The starting design is a helical minibinder of 86 residues, modelled against chromatin modification-related protein EAF3 from Eurotiomycetidae. The target sequence may represent just one domain of that protein.

Target: MPPQKQMYQKDEVVLCFHHDILYDAKILDSRLESPEDKNSLYEYRVHYKGWKHTWDDWVSQDRLRKYTEENKELASTLRRQAEAAMRSRTKSGKKKQLI

Starting design: SREYFRRFRREARGDRELARSFVRVLLEHFDVEEMEEAGRPLGRLIRELIRLAEEDVEAFGEKMEFLEIFLSDDQLRSLAEEAENQ

Predicted starting complex, target first:
């Protein structure tokens, strides 16, 4: 029986926080954060969909979310908010810089 | 890092070759077609930056600010440094 439960498995499709956005990602690998501490949490190697593999990274468990309908809805909401902020900043930035 | 990217953005507003270099760096790091097909706002932003680097370098420099929504200050500095070393 492993001393610490692994929440995510290799090849599992997940959602992963990068900055403040929740991105579709895939689990590539896992490791204990502290290999000498059997009670340490796992960290995971992730690949973000649409990002080249140069961005693959080891992330702590708290950046990950299961690929559930609820979490996909959250990801959608965060993306919409980012798009709205982009459009607002474009308008505001142009006006601000002209003044 | 924020100050670095801000200075880099100001320089790119007047330097089309620097803008082009930054676009090349973005394309080395992101699959824009895949992002656009998935409806990712970052993919649309990069596509717009590609267009502006050729059509309106001043607007390119202003539009780069929106990358701050998606990338950390350190990540933006790293991309800008890579573009300067092209």
């Amino acid at each position: 029986m492993p001393p610490q439960k692994q929440m995510y498995q290799k090849d599992e499709v997940v959602l992963c926080f990068h900055h403040d956005i929740l991105y579709d990602a895939k689990i590539l690998d896992s490791r204990l954060e502290s290999p000498e501490d059997k009670n340490s949490l796992y960290e995971y190697r992730v690949h973000y969909k649409g990002w080249k593999h140069t961005w693959d990274d080891w992330v702590s468990q708290d950046r990950l979310r299961k690929y559930t309908e609820e979490n996909k809805e959250l990801a959608s909401t965060l993306r919409r908010q980012a798009e709205a902020a982009m459009r607002s900043r474009t308008k505001s930035g142009k006006k601000k810089q002209l003044i | 890092s924020r100050e670095y990217f801000r200075r880099f953005r100001r320089e790119a507003r007047g330097d089309r070759e620097l803008a082009r270099s930054f676009v090349r760096v973005l394309l080395e790091h992101f699959d824009v077609e895949e992002m656009e097909e998935a409806g990712r706002p970052l993919g649309r932003l990069i596509r717009e930056l590609i267009r502006l680097a050729e059509e309106d370098v001043e607007a390119f420099g202003e539009k780069m600010e929106f990358l701050e929504i998606f990338l950390s200050d350190d990540q933006l500095r790293s991309l800008a440094e890579e573009a300067e070393n092209q």

Every structure described here is computed, and every effect on binding is a prediction rather than a measurement.

The binder sits across two patches. On one, its residues 27 to 35 run along the target's loop from Lys49 to Lys52, forming backbone hydrogen bonds, while its Phe30 and Leu71 lie against the target's Trp51 and Trp55. On the other, its fourth and fifth helices meet a target helix carrying Arg79, Ala82, Met86 and Arg89. Between them, the binder's Arg40 forms a salt bridge with the target's Asp24 and lies near the target's Arg79. Each step makes substitutions in the template, the best binder so far, and is judged against it.

We begin with Phe66Asn, in the binder's fifth helix, where the phenylalanine rests on the target's Met86. With this substitution, the binder is predicted to bind much as before. Asparagine still meets Met86 and also lies against the target's Arg89, although the binder's Glu68 loses its salt bridge to that arginine. An aromatic ring seems dispensable here. The template stays.

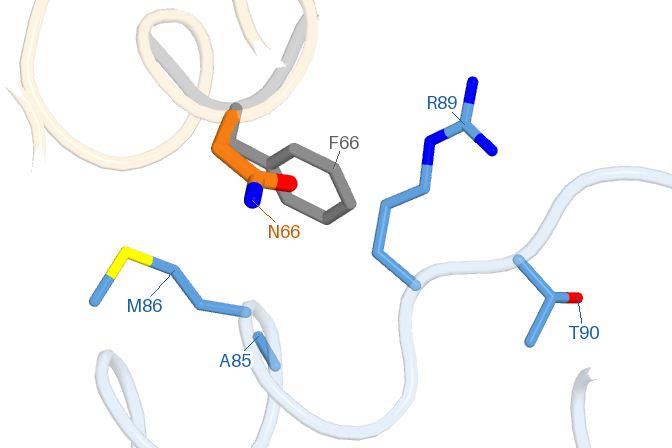
Phe66Asn beside the target's Ala85, Met86, Arg89 and Thr90, with the old side chain gray, the new one orange and target residues blue. Dashes in these pictures mark polar contacts in a single prediction; only those that persist from model to model count as bonds in the text.

Next, Glu65Phe comes with Ser72Thr. The glutamate forms a salt bridge with the target's Arg89, and the serine only grazes the target's His19. The pair leaves the binder's predicted hold looser, and is set aside. No reliable bound arrangement emerges. Losing the charge pair could be responsible, but the two substitutions cannot be separated.

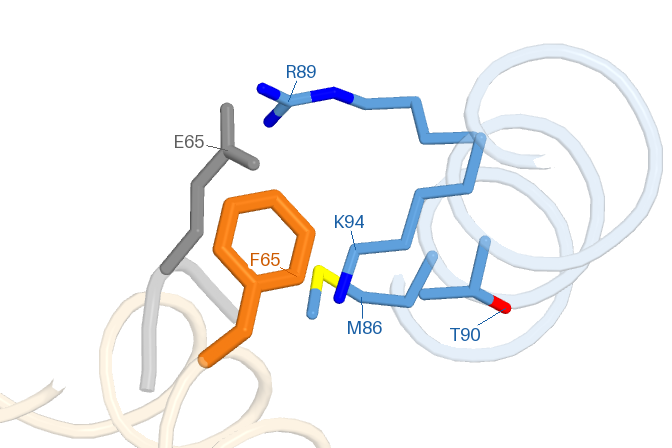
Glu65Phe near the target's Met86, Arg89, Thr90 and Lys94.

Glu28Arg reverses a charge in the second helix, at a residue that just brushes the target's Lys52. For this variant, predicted binding persists unchanged. Arginine makes equally little contact, which probably explains why its charge matters so little. The template keeps glutamate.

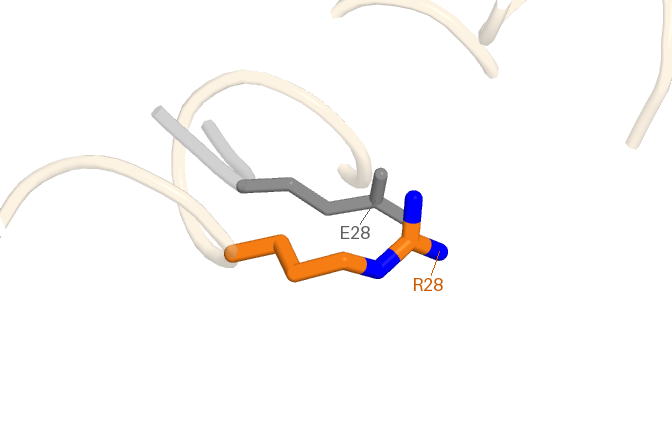
Glu28Arg, with no target residue close enough to be drawn.

Met35Leu alters a third-helix residue that lies against the target's Gly50 and Trp51. Introducing it raises the predicted affinity, and this variant becomes the template. Leucine keeps the contact with Gly50 but not Trp51, and the binder's Arg40 stops packing against the target's Asp24. These losses do not explain the gain, though a less flexible hydrophobic side chain may settle more readily against the loop.

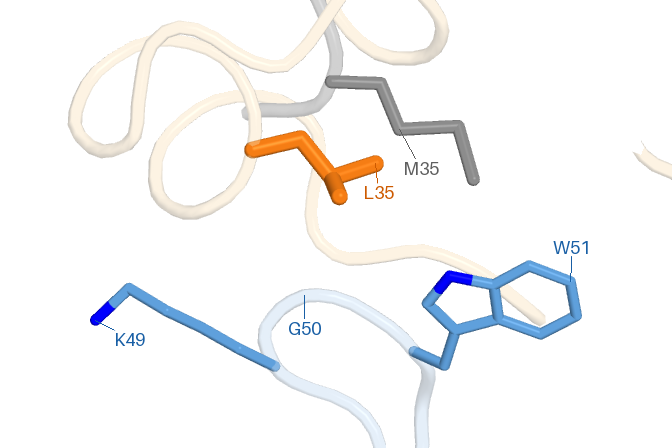
Met35Leu beside the target's Lys49, Gly50 and Trp51.

Glu65Gly removes a side chain that, in the new template, rests on the target's Met86. With glycine here, the binder is predicted to bind less avidly, so glutamate stays. Glycine scarcely reaches the target's Arg89. The binder's Phe66 picks up the target's Thr90, while its Ile69 loses the target's Glu83. Lost packing, lost charge near Arg89 and glycine's tendency to destabilize helices could all contribute.

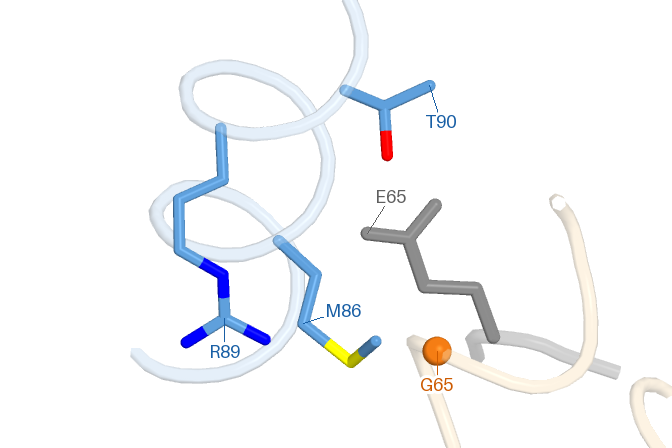
Glu65Gly near the target's Met86, Arg89 and Thr90.

Phe66Leu replaces a ring now touching the target's Met86 and Arg87. It leaves the predicted hold about as it was. Leucine meets the target's Met86 and Arg89, and other contacts reshuffle: the binder's Arg44 gains a salt bridge to the target's Glu83, for instance, while its Ile69 loses packing. As with asparagine, the gains and losses appear to balance. The template is unchanged.

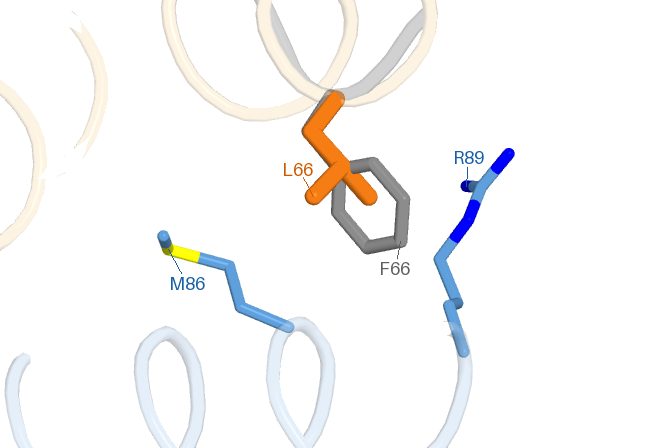
Phe66Leu near the target's Met86 and Arg89, with the old binder laid onto the new pose.

Phe30His changes the loop residue lying against the target's Trp51 and Trp55. For this variant, computed binding deteriorates sharply, and phenylalanine is retained. The complex can no longer be modelled with confidence. Histidine is aromatic, but it is smaller and more polar, and likely a poor match for the broad, nonpolar tryptophan faces.

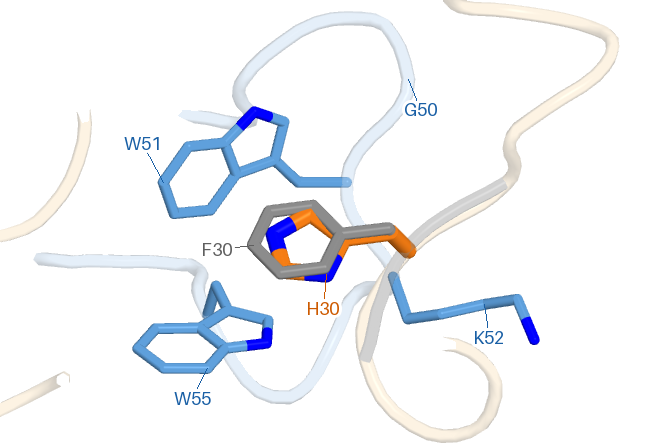
Phe30His among the target's Gly50, Trp51, Lys52 and Trp55.

Next door is Asp31Tyr. The aspartate sits against the target's Gly50, and their backbones are hydrogen bonded. Introducing tyrosine keeps the predicted affinity about the same, so it is not adopted. The backbone bond survives, and the ring adds contact with the target's Trp51 and Lys52. This position may contribute mainly through its backbone, since the extra contact brings no clear benefit.

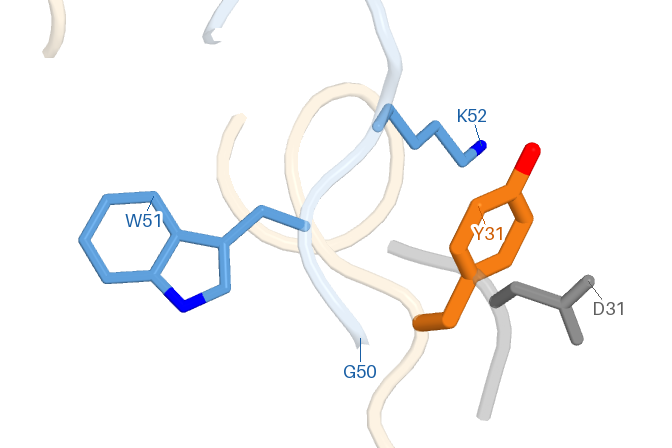
Asp31Tyr beside the target's Gly50, Trp51 and Lys52.

Glu11Arg and Ala38Gln arrive together. The glutamate, in the first helix, has no lasting target contact, while the alanine, in the third, touches the target's Lys49. With both, the binder is expected to bind more avidly, and both enter the template. Arg11 remains out of steady contact, and Gln38 still lies against Lys49. The contacts do not explain the gain, and neither substitution can be credited alone.

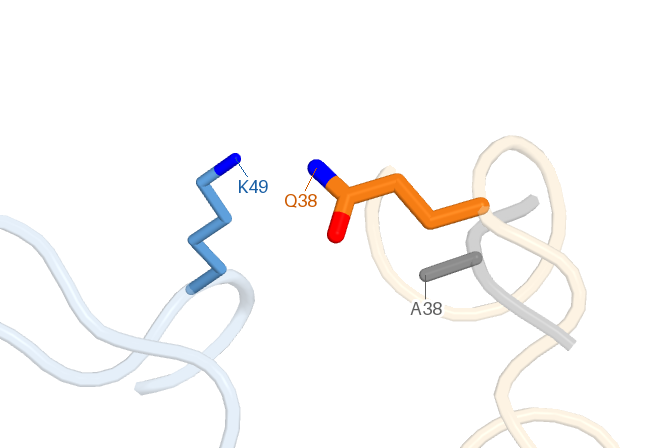
Ala38Gln beside the target's Lys49.

Phe30Met returns to the ring that meets the target's Trp51 and Trp55. It leaves the predicted hold far looser and is discarded. No dependable pose is found. Methionine is hydrophobic but flexible, so together with the histidine result this suggests a need for a flat, nonpolar ring.

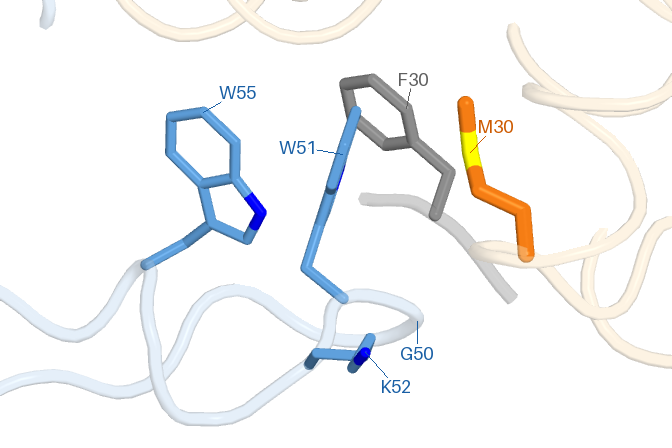
Phe30Met among the target's Gly50, Trp51, Lys52 and Trp55.

Phe30Leu is then paired with Phe70Ala. The first replaces the same tryptophan-facing ring, and the second a fifth-helix residue with a backbone hydrogen bond to the target's Tyr23. For this variant, modelled binding deteriorates greatly, and the template stands. The variant's placement on the target is uncertain. That fits the other results at position 30, but removing Phe70's bulk may also matter.

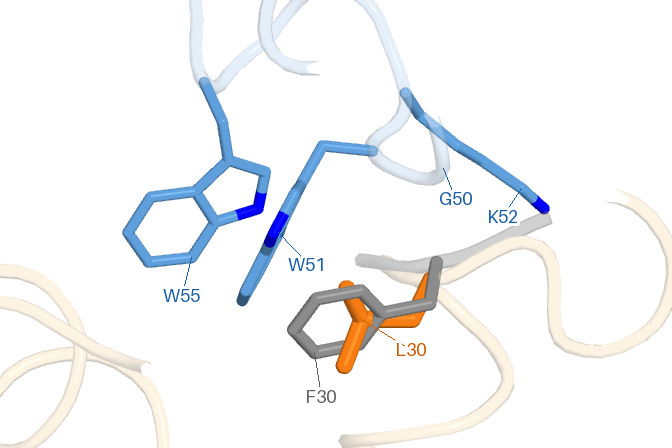
Phe30Leu among the target's Gly50, Trp51, Lys52 and Trp55.

His29Thr changes the end of the second helix. The histidine shares a backbone hydrogen bond with the target's Lys52, hydrogen bonds to its Thr54 and Trp55, and rests on that tryptophan. Introducing threonine lowers the predicted affinity steeply, so histidine stays. The model yields no trustworthy complex. A short, branched side chain probably cannot combine polar bonding with ring packing as histidine does.

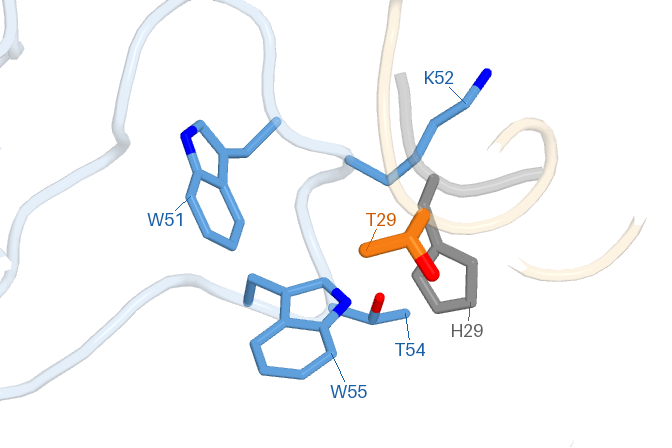
His29Thr near the target's Trp51, Lys52, Thr54 and Trp55.

Leu35Gln and Phe66Ile involve both patches, with the leucine against the target's Gly50 and the phenylalanine against its Met86. With these substitutions, the binder is predicted to bind far less avidly, and neither is kept. No convincing pose remains. Position 66 tolerated asparagine and leucine, which casts suspicion on the polar glutamine at 35. However, isoleucine branches close to the backbone and could itself strain the helix.

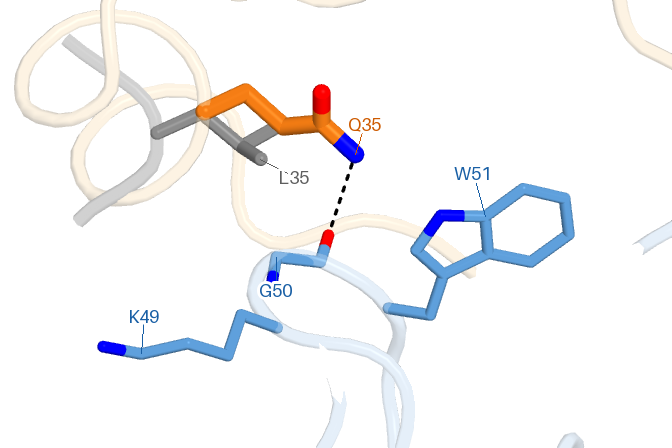
Leu35Gln beside the target's Lys49, Gly50 and Trp51.

Leu71Pro alters the other loop residue that lies against the target's Trp51 and Trp55. It leaves the predicted hold much looser and is dropped. The binder cannot be placed reliably. Proline probably both shortens the hydrophobic reach and forces a different shape on the loop.

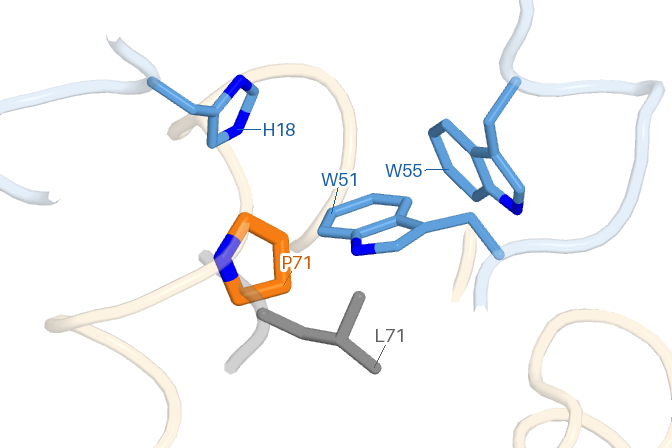
Leu71Pro near the target's His18, Trp51 and Trp55.

Leu45His concerns a fourth-helix residue with no steady target contact. For this variant, predicted binding deteriorates severely, so leucine remains. Histidine makes no steady contact either, and the binder's Glu65 even gains a hydrogen bond to the target's Thr90. The interface does not account for the result. Perhaps leucine supports the packing of the binder's own helices.

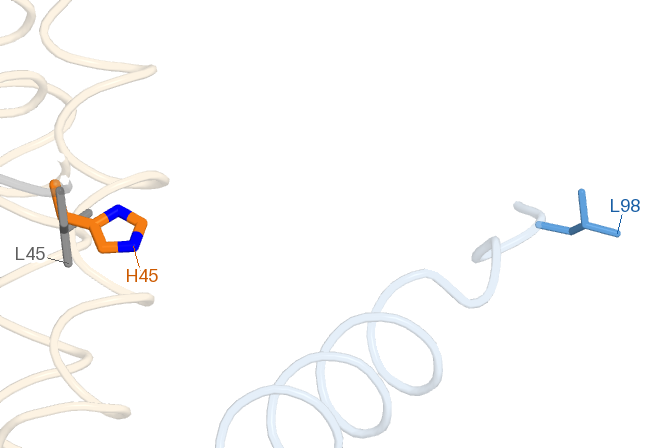
Leu45His with the target's Leu98.

Leu79Tyr enlarges a residue in the binder's sixth helix that now only skims the target's Trp55. Introducing it lowers the predicted affinity greatly, and the template is retained. There is no credible pose to inspect, but the larger ring may crowd either the tryptophan or the binder's own core.

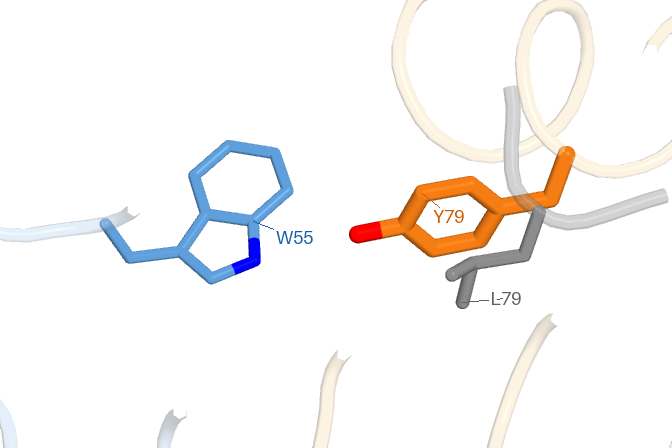
Leu79Tyr beside the target's Trp55.

Arg40Glu reverses the charge of the loop residue that forms a salt bridge with the target's Asp24. With glutamate here, the binder is expected to bind far more avidly, and this becomes the template. Glu40 lies against the target's Tyr23 and Arg79 and forms a salt bridge with the latter. The binder's Phe70 also gains packing on the target's Ile21 and Met86, and its His29 on the target's Thr54. The arginine began close to the like charge of Arg79, so the substitution probably turns repulsion into attraction. An existing salt bridge can be worth giving up.

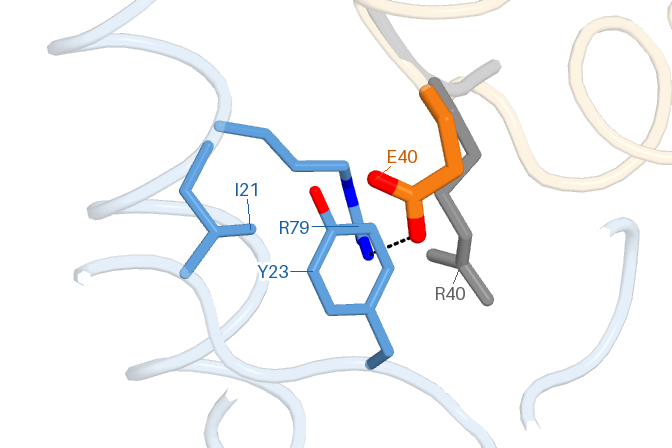
Arg40Glu near the target's Ile21, Tyr23 and Arg79, with the old binder laid onto the new pose.

Glu40Asp and Pro41Ile change that glutamate and the neighbouring proline, which also rests on the target's Arg79. The pair leaves the predicted hold far looser and is not carried forward. Asp40 loses the salt bridge and hardly reaches the target's Tyr23, while Ile41 meets the target's Glu83 instead of Arg79. The binder's His29 and Phe70 lose some packing too. Aspartate may be too short, or removing proline may reshape the start of the helix. This step cannot distinguish the two.

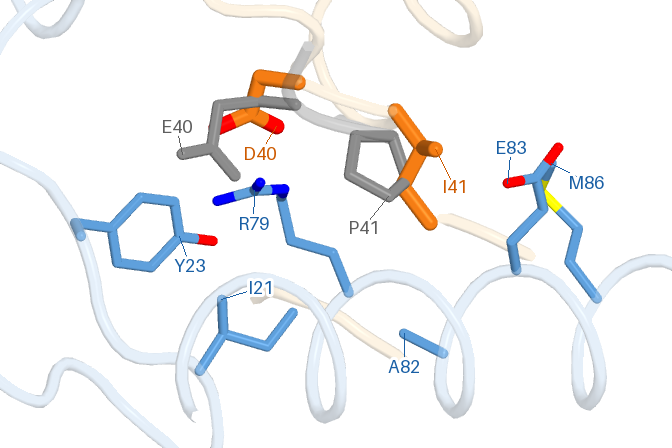
Glu40Asp and Pro41Ile near the target's Tyr23, Arg79, Glu83 and Met86.

The best design therefore carries Glu11Arg, Met35Leu, Ala38Gln and Arg40Glu. It is predicted to bind far better than the starting design, and its interface is modelled with confidence.

Final design: SREYFRRFRRRARGDRELARSFVRVLLEHFDVEELEEQGEPLGRLIRELIRLAEEDVEAFGEKMEFLEIFLSDDQLRSLAEEAENQ

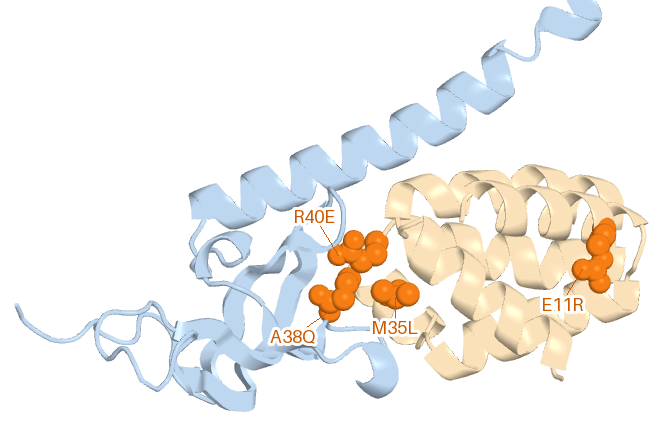
The whole final complex, with the target pale blue, the binder pale orange and side chains that differ from the start as orange spheres.

Against the target's Trp51 and Trp55, the predictions favor phenylalanine at binder position 30, leucine at 71 and histidine at 29, with the backbone bonds to the target's Gly50 and Lys52 preserved. Leucine suits position 35, beside that glycine. Facing the target's Arg79, they favor glutamate at 40, with proline retained at 41. Glutamate is also preferred at 65, near the target's Arg89. Phe70 packs on the target's Ile21, Ala82 and Met86, though it was never changed alone, and Arg11 and Gln38 are supported only as a pair. Binder positions 28, 31 and 66 appear to allow some freedom.

The predictions argue against a positive charge at binder position 40, smaller or more flexible replacements at 29 and 30, glycine at 65, proline at 71 and a bulky ring at 79. They also favor keeping leucine at 45, which may matter chiefly for the fold that presents the other side chains to the target.